A surface crowded with arginine and lysine invites acidic partners, but an aspartate in its midst, a few aliphatic side chains and a glycine-rich loop offering little except backbone all complicate the match. This was the problem that a DUF3168 domain-containing protein from Pseudomonas posed for an antibody Fv.

Target sequence: MASQFDALMQQADDVLFRTFGEAGGCTYTAPGGAAAPVAVEVIVNRNAQVAGADGLFYTVQFLAELRLHQISPKRDGLLSLPDGRYRLEKPVDSDGLVERWSLLPVR

Starting Fv: VH: QVQLTESGPGLVAPSQSLSITCTVSGFSLTDYDVHWVRQPPGKGLEWLVVIQDDGKTTYNSALKSRLSISKDNSKSQVFLKMNSLQTDDTAMYYCARSSMLDYWGQGTTLTVSS VL: DIELTQSPATLSVTPGDSVSLSCRASQSVDIYLHWYQQKSHESPRLLIKYAESLESGIPSRFSGSGSGTDFTLSINSVETEDFGMYFCQQHDTLALTFGGGTKLEIK

Predicted starting complex, target first:
């Protein structure tokens, strides 16, 4: 059984993704897998500043926030968003419920 | 560090069976598909089979009657079996990760000869 | 099965030349087309993924272009370590299929 804290945090994320998420129709496709695209809620921040391991900030041109109860994000997975398609480049961080990834556009 | 390593018998007689093991590290077999691909000496690449992260398998239709694949996720091993070997099955056998084949093992040579 | 046709079969060049290798698919593979280099006695090495995305650790003189059925691998200013075989591969549809290869050799 998930803790009450985990359940409350998931409910808060429901609101955040509804409020700040990309418009509907977003999908994730695992890299090279035969699995069908999975509908996802995603928040994409452009030109986000992220703290590096050295304590200095760096800019991530496309930073996706992905819900781990929906998918297990992997390097080179594809996100289909309203403005185009992107591949997952590098994981940035995770709180165990949401994982943030840098994205690179693809055709 | 992602690695795949094939191990097999090297030399077998015609009509015998082949068993090759792919041992992986640096990723989980529950997260990625693993493919087998072979390359006869001096020739191109031929796809054989995939075992998906969820265990579903798809075989090259020309070879399906002779191939079987399985895996042990906890041991990080993928197993390929091929029956009724003929001399034209002589090739380098590779395992590779995902449908992009982004990481390859070093390959293991199979020679089928009397 | 989707047939991939590579041309030319052999390309003889002098180091410093710039070259383009062609891969044509018998039906659309969208962007699910990848390029590999294979040197003598080595495993294939991924160069370009998703038609145009450079794999980490691959020199920037390599680039890819195309979508659908017509794809090109370009090498700007060929270096001596670039000689070998080049293959395209598609993963739009199982069975996975490979091109017949282009041999890049010293003139």
């Amino acid at each position: 059984m998930a803790s009450q804290f985990d359940a409350l945090m998931q409910q808060a994320d429901d609101v955040l993704f509804r409020t700040f998420g990309e418009a509907g129709g977003c999908t994730y496709t695992a890299p090279g897998g035969a699995a069908a695209p999975v509908a996802v809620e995603v928040i994409v921040n452009r030109n986000a500043q992220v703290a590096g391991a050295d304590g200095l900030f760096y800019t991530v041109q496309f930073l996706a926030e992905l819900r781990l109860h929906q998918i297990s994000p992997k390097r080179d997975g594809l996100l289909s968003l309203p403005d185009g398609r992107y591949r997952l480049e590098k994981p940035v961080d995770s709180d165990g419920l949401v994982e943030r990834w840098s994205l690179l556009p693809v055709r | 560090q992602v690695q795949l390593t094939e191990s097999g018998p090297g030399l077998v007689a015609p009509s015998q069976s082949l068993s090759i093991t792919c041992t992986v590290s640096g990723f989980s077999l529950t997260d990625y598909d693993v493919h087998w691909v072979r390359q006869p000496p001096g020739k191109g690449l031929e796809w054989l089979v995939v075992i998906q992260d969820d265990g579903k398998t798809t075989y090259n239709s020309a070879l399906k009657s002779r191939l079987s694949i399985s895996k042990d996720n906890s041991k990080s091993q993928v197993f390929l079996k091929m029956n009724s070997l003929q001399t034209d099955d002589t090739a380098m056998y590779y395992c590779a990760r995902s449908s992009m084949l982004d990481y390859w093992g070093q390959g293991t040579t199979l020679t089928v000869s009397s | 099965d989707i047939e991939l046709t590579q041309s030319p079969a052999t390309l003889s060049v002098t180091p410093g030349d710039s070259v383009s290798l062609s891969c044509r698919a018998s039906q659309s593979v969208d962007i699910y087309l990848h390029w590999y280099q294979q040197k003598s006695h080595e495993s294939p090495r991924l160069l370009i993924k998703y038609a145009e995305s450079l794999e980490s650790g691959i020199p920037s003189r390599f680039s890819g272009s195309g979508s659908g059925t017509d794809f090109t691998l370009s090498i700007n200013s060929v270096e001596t370590e670039d000689f070998g075989m080049y293959f395209c591969q598609q993963h739009d549809t199982l069975a996975l299929t490979f091109g017949g290869g282009t041999k890049l050799e010293i003139k």

All structures were predicted, and every verdict on binding was computed from their interfaces rather than measured. Numbering runs sequentially along each chain. Binder residues are labelled heavy or light, and unlabelled residues belong to the target. Each candidate was made from, and compared with, the parent sequence, the best design up to that point.

In the starting model, light Asp30 paired with Arg85, light Glu52 with Arg107 and light Lys49 with Asp76. The heavy chain lay against Lys74 and the loop from Gly32 to Ala34.

Against the parent sequence, heavy Asp31→Glu + light Ile31→Gln + light Ser53→Glu was predicted to leave a much poorer binder. Heavy Asp31 had rested on Lys74, light Ser53 had hydrogen-bonded to Arg87, and light Ile31 had nestled among Arg85, Val106 and Arg107. A polar amide may have suited that niche badly, but the candidate could not be placed reliably enough to tell.

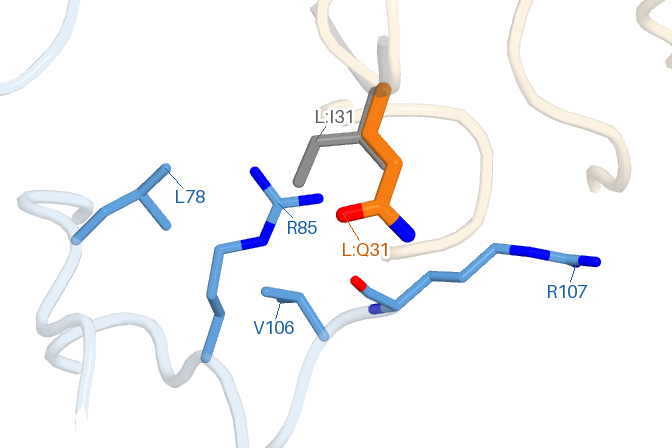
Light Ile31→Gln is laid onto the parent pose near Arg85, Val106 and Arg107, with the old side chain gray, the new one orange and the target blue. In every panel, a dashed line is a polar contact in that particular model; the discussion ignores those that don't recur across predictions.

According to the prediction, heavy Tyr32→His + heavy Gln52→Met + light Tyr50→Glu made the Fv far worse at holding the target. The original heavy residues had touched Lys74 and Ala34, while light Tyr50 had covered Leu78 and hydrogen-bonded to the Asp76 backbone. No dependable pose emerged, though a carboxylate near Asp76 was a plausible liability.

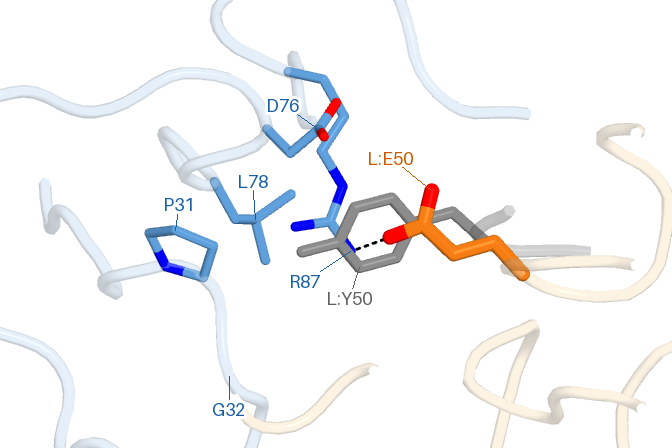
Light Tyr50→Glu is shown with Asp76, Leu78 and Arg87.

If tested, heavy Asp33→Leu + heavy Ser99→Ala + light Tyr50→Leu was expected to come out far behind the parent sequence. The changes removed the hydroxyls of heavy Ser99 and light Tyr50, residues that had bonded to the backbone of Gly32 and Asp76. Loss of those bonds may have mattered, but the new arrangement was uncertain.

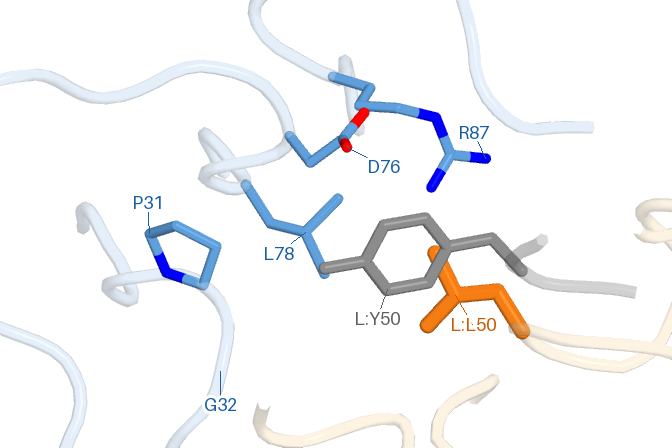
Light Tyr50→Leu is shown with Gly32, Asp76 and Leu78.

When heavy Tyr32→Ile + heavy Asp33→Gly + heavy Asp102→Ser was introduced, modelled binding declined sharply. Heavy Asp102 had sat near the like charge of Asp76, heavy Tyr32 had leaned on Lys74, and heavy Asp33 had grazed the glycine loop. Any relief of repulsion was apparently outweighed, though no convincing complex showed how.

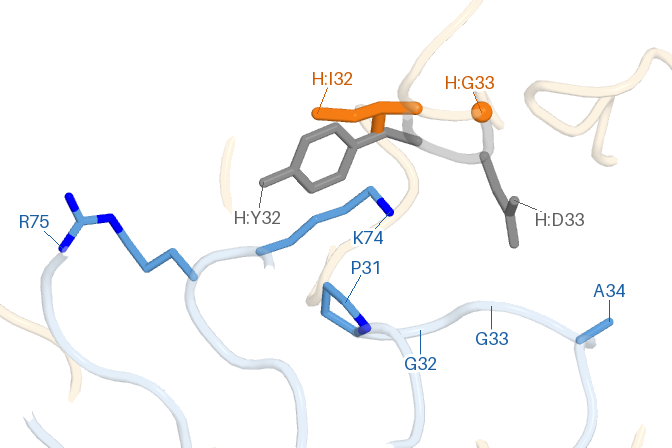
Heavy Tyr32→Ile + heavy Asp33→Gly is laid onto the parent pose near Gly32, Ala34 and Lys74.

For heavy Asp31→Ser + heavy Ser98→Arg + light Glu52→Asp, the predicted direction of binding was steeply downward. Heavy Asp31 had touched Lys74, and heavy Ser98 had only brushed Pro31 and Gly32. Shortening light Glu52 might have strained its salt bridge to Arg107, but without a trustworthy pose the cause stayed open.

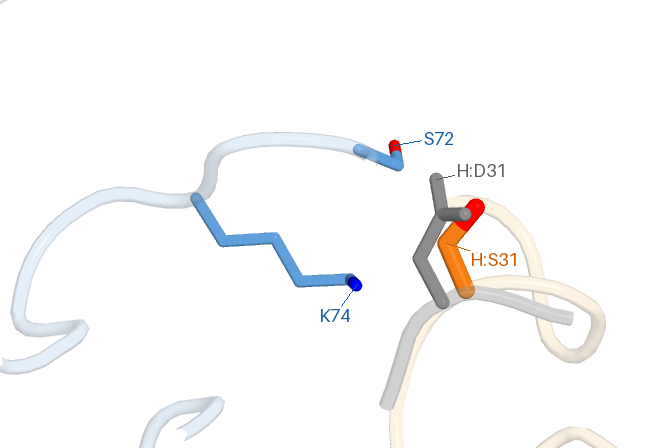
Heavy Asp31→Ser is laid onto the parent pose beside Ser72 and Lys74.

Relative to the parent sequence, heavy Ser99→Gly + light Asp30→Glu + light Glu52→His was predicted to give a far weaker binder. Each change affected a polar contact, respectively the hydrogen bond to Gly32 and the salt bridges to Arg85 and Arg107. The candidate found no well-defined position, so their shares in the loss were unknown.

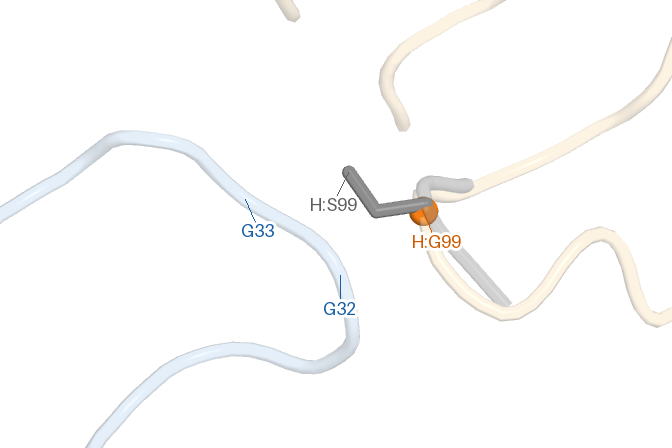
Heavy Ser99→Gly is laid onto the parent pose beside Gly32 and Gly33.

By the prediction, heavy Tyr32→Ser + heavy Ser99→Asp + light Glu52→Leu made the Fv worse at holding the target. It adopted a different pose, in which heavy Asp99 paired with Arg107, light Leu52 merely skimmed Thr59 and Gln61, and heavy Ser32 had no steady partner. The new ion pair seemingly did not repay the former contacts with Lys74, Gly32 and Arg107.

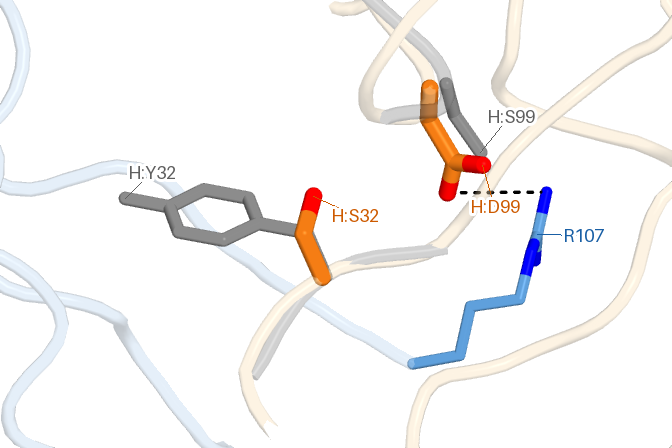
Heavy Ser99→Asp + heavy Tyr32→Ser is shown with Arg107, the old binder laid onto the new pose.

In a test, heavy Gln52→Glu + heavy Ser98→Arg + light Asp92→Tyr was expected to come out ahead of the parent sequence. Heavy Glu52 formed a salt bridge with Lys74, whereas the glutamine had touched Ala34. Heavy Arg98 reached Arg75 and paired with Asp76, despite the nearby positive charge of Arg87. Light Tyr92, replacing an idle aspartate, lay against Gly33 and Ala34 and bonded to them backbone to backbone.

The pose shifted as well. Heavy Asp33 gained a salt bridge to Lys74, heavy Asp31 and heavy Tyr32 engaged Arg75, and heavy Ser99 let go of Gly32. Better matching of charges and of the loop probably contributed, but no single change could be credited, especially as the same arginine had appeared in an earlier losing candidate. All three changes passed into the parent sequence.

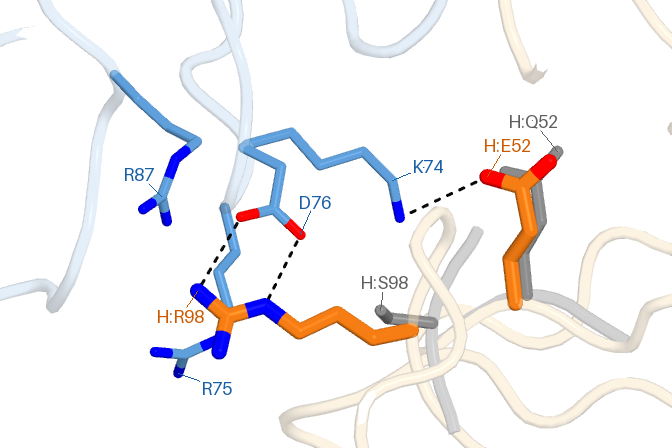
Heavy Ser98→Arg + heavy Gln52→Glu is shown with Lys74, Arg75, Asp76 and Arg87, the old binder laid onto the new pose.

When light Tyr32→Met + light Tyr50→Lys + light His91→Phe entered this new parent sequence, computed binding fell steeply. In the shifted pose, light Tyr32 had covered Gly32 and Gly33, light His91 had scarcely reached them, and light Tyr50 had rested on Arg87. Lysine beside that arginine could have been repulsive, although the model was too uncertain to show it.

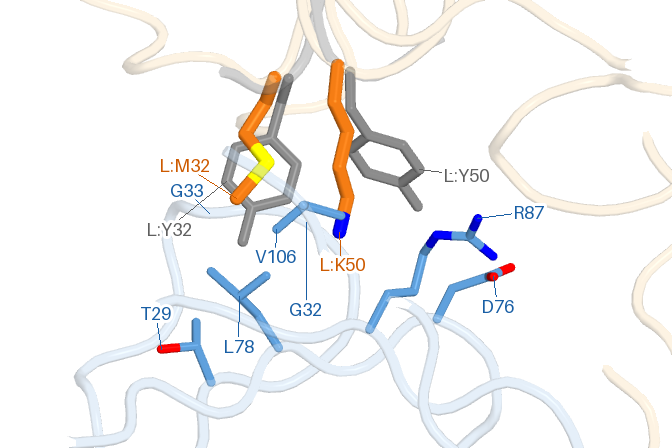
Light Tyr32→Met + light Tyr50→Lys is laid onto the parent pose near Gly32, Gly33 and Arg87.

With heavy Ser99→Asn + light Ala51→Ile + light Ser53→Gln, predicted binding moved upward. Light Ser53 had been left without a steady partner, but the longer glutamine hydrogen-bonded to Arg87 and the Pro105 backbone. Light Ile51 packed against Arg107, which alanine had hardly reached, while heavy Asn99 made only a glancing contact with Pro31. The added reach in the light chain likely outweighed the loss of packing between light Ile31 and Arg85. These changes were all carried forward.

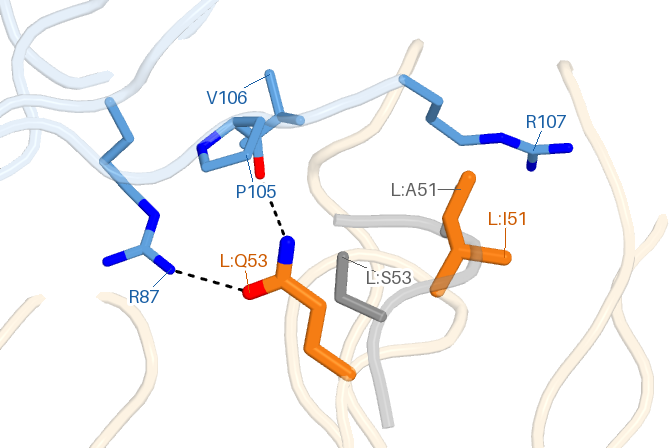
Light Ser53→Gln + light Ala51→Ile is shown with Arg87, Pro105 and Arg107.

Against the updated parent sequence, heavy Tyr32→Phe + light Asp30→Gly + light Tyr32→Leu was predicted to leave a much poorer binder. Heavy Phe32 still lay on Arg75, but light Gly30 gave up the salt bridge to Arg85 and light Leu32 lost hold of Gly32 and Gly33. The light changes were therefore the likelier causes.

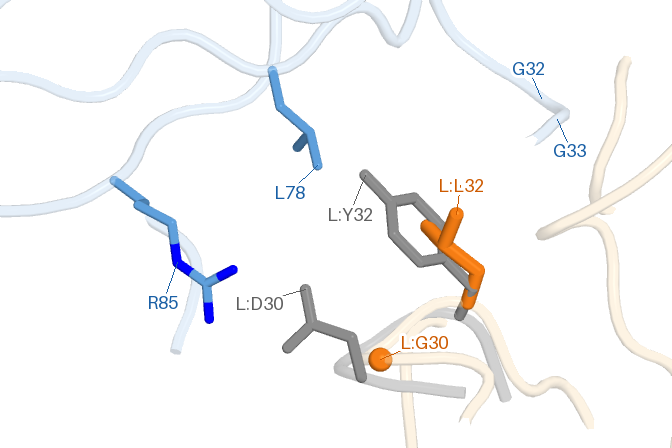
Light Tyr32→Leu + light Asp30→Gly is shown with Gly32, Gly33 and Arg85.

According to the model, heavy Tyr32→Gln + light Tyr32→His + light Gln53→Tyr made the Fv far worse at holding the target. The changes replaced the rings on Arg75 and the glycine loop, along with the amide that linked Arg87 and Pro105. No credible pose remained to show which mattered most.

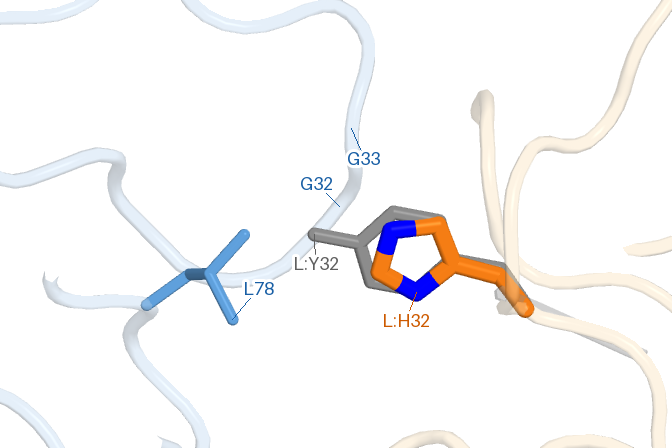
Light Tyr32→His is laid onto the parent pose near Gly32, Gly33 and Leu78.

If tested, heavy Tyr32→Phe + heavy Asp33→Thr + light Tyr92→Glu was expected to fall far behind the parent sequence. Phenylalanine again preserved the Arg75 contact. Heavy Thr33 lost the salt bridge to Lys74, although heavy Asp54 picked one up. Light Glu92 lacked the backbone bonds and only brushed Ala34, and light Tyr32 also came away from the glycines, suggesting that release of this loop was costly.

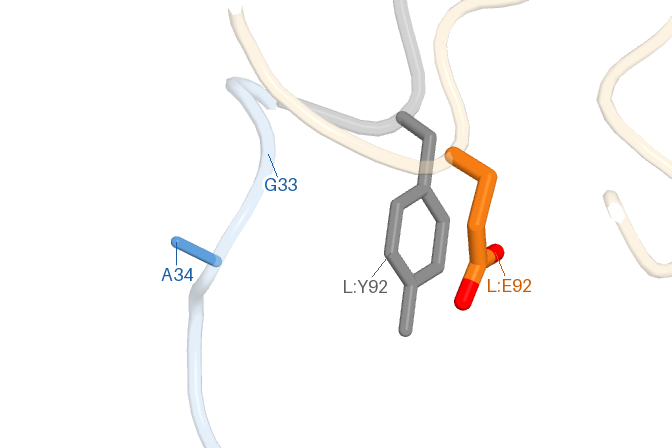
Light Tyr92→Glu is shown with Gly33 and Ala34.

When heavy Asn99→His + light Tyr32→His + light Tyr50→Arg was introduced, predicted binding dropped markedly. Heavy His99 gained contact with Gly32, but light His32 left the glycines and barely met Leu78. Light Arg50 paired with Asp76 while pressing a positive charge against Arg87, where tyrosine had been neutral. Hydrogen bonds from heavy Asp31 to Arg75, light Gln53 to Arg87 and light Tyr92 to Gly33 disappeared, a disruption that presumably exceeded the value of the new salt bridge.

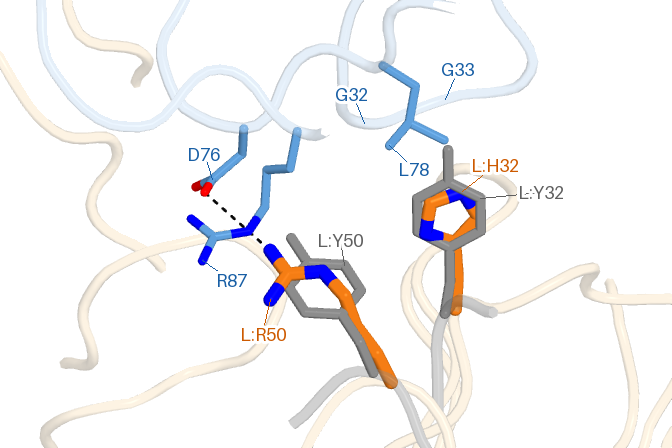
Light Tyr50→Arg + light Tyr32→His is shown with Gly32, Asp76, Leu78 and Arg87.

For heavy Asp31→Leu + heavy Asp53→Tyr + light Tyr32→Val, computed binding pointed sharply downward. Heavy Asp31 had bonded through its backbone to Arg75, heavy Asp53 had paired with Lys74, and light Tyr32 had covered the glycines. Losing both negative charge and a flat ring could account for the result, but the candidate's placement was unresolved.

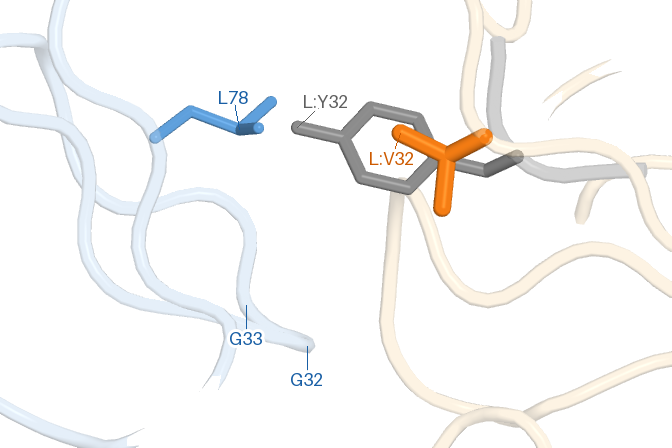
Light Tyr32→Val is laid onto the parent pose near Gly32, Gly33 and Leu78.

Compared with the parent sequence, light Tyr32→Arg + light Glu52→Asp + light Tyr92→Phe was predicted to give a poorer binder. Light Arg32 exchanged the glycines for Pro31, Leu78 and a hydrogen bond to the Ala30 backbone. The shorter light Asp52 lost the salt bridge to Arg107. Light Phe92 lost the backbone bonds to Gly33 and Ala34, a reminder that even main-chain contacts can depend on side chains. New packing of light Ile31 on Leu78 and light Thr93 on Ala34 apparently did not compensate.

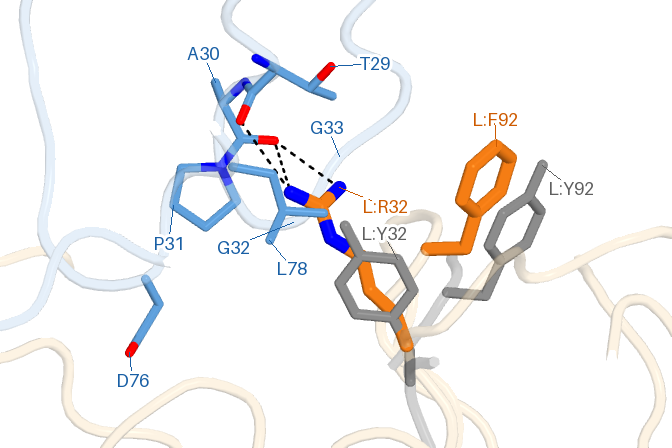
Light Tyr32→Arg + light Tyr92→Phe is shown with Ala30, Pro31, Gly32, Gly33 and Leu78.

The best design overall thus carried heavy Gln52→Glu + heavy Ser98→Arg + heavy Ser99→Asn + light Ala51→Ile + light Ser53→Gln + light Asp92→Tyr. It was predicted to bind far better than the starting Fv, with moderate confidence in the modelled interface.

Final Fv: VH: QVQLTESGPGLVAPSQSLSITCTVSGFSLTDYDVHWVRQPPGKGLEWLVVIEDDGKTTYNSALKSRLSISKDNSKSQVFLKMNSLQTDDTAMYYCARRNMLDYWGQGTTLTVSS VL: DIELTQSPATLSVTPGDSVSLSCRASQSVDIYLHWYQQKSHESPRLLIKYIEQLESGIPSRFSGSGSGTDFTLSINSVETEDFGMYFCQQHYTLALTFGGGTKLEIK

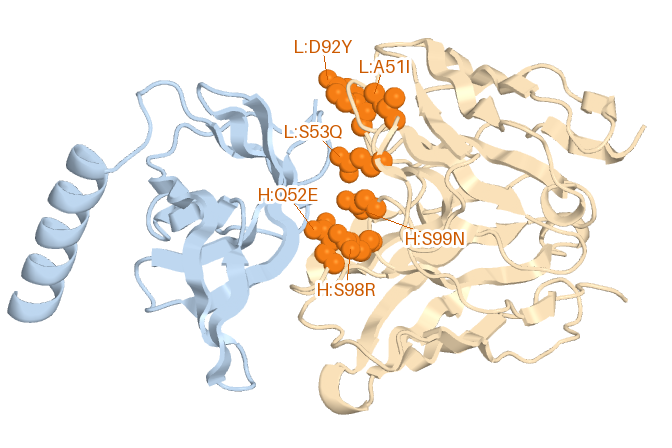
The whole final complex is shown with the target pale blue, the binder pale orange and the side chains that differ from the start as orange spheres.

The predictions favored charges set opposite particular partners: heavy Asp33, heavy Glu52 and heavy Asp53 around Lys74, light Asp30 at Arg85, light Glu52 at Arg107, and heavy Arg98 at Asp76. For the glycine loop they favored the broad rings of light Tyr32 and light Tyr92, together with backbone hydrogen bonds from the latter. The target's arginines also accepted neutral partners, with heavy Tyr32 on Arg75, light Tyr50 on Arg87, aliphatic light Ile51 on Arg107, and the amide of light Gln53 spanning Arg87 and Pro105.

Because changes always came in groups, the preference at any one position remained an inference. Within that limit, the predictions argued against replacing those light-chain tyrosines, shortening or removing the paired acids, and crowding further positive charge against Arg87. They favored new salt bridges when the hold on the glycine loop was also maintained.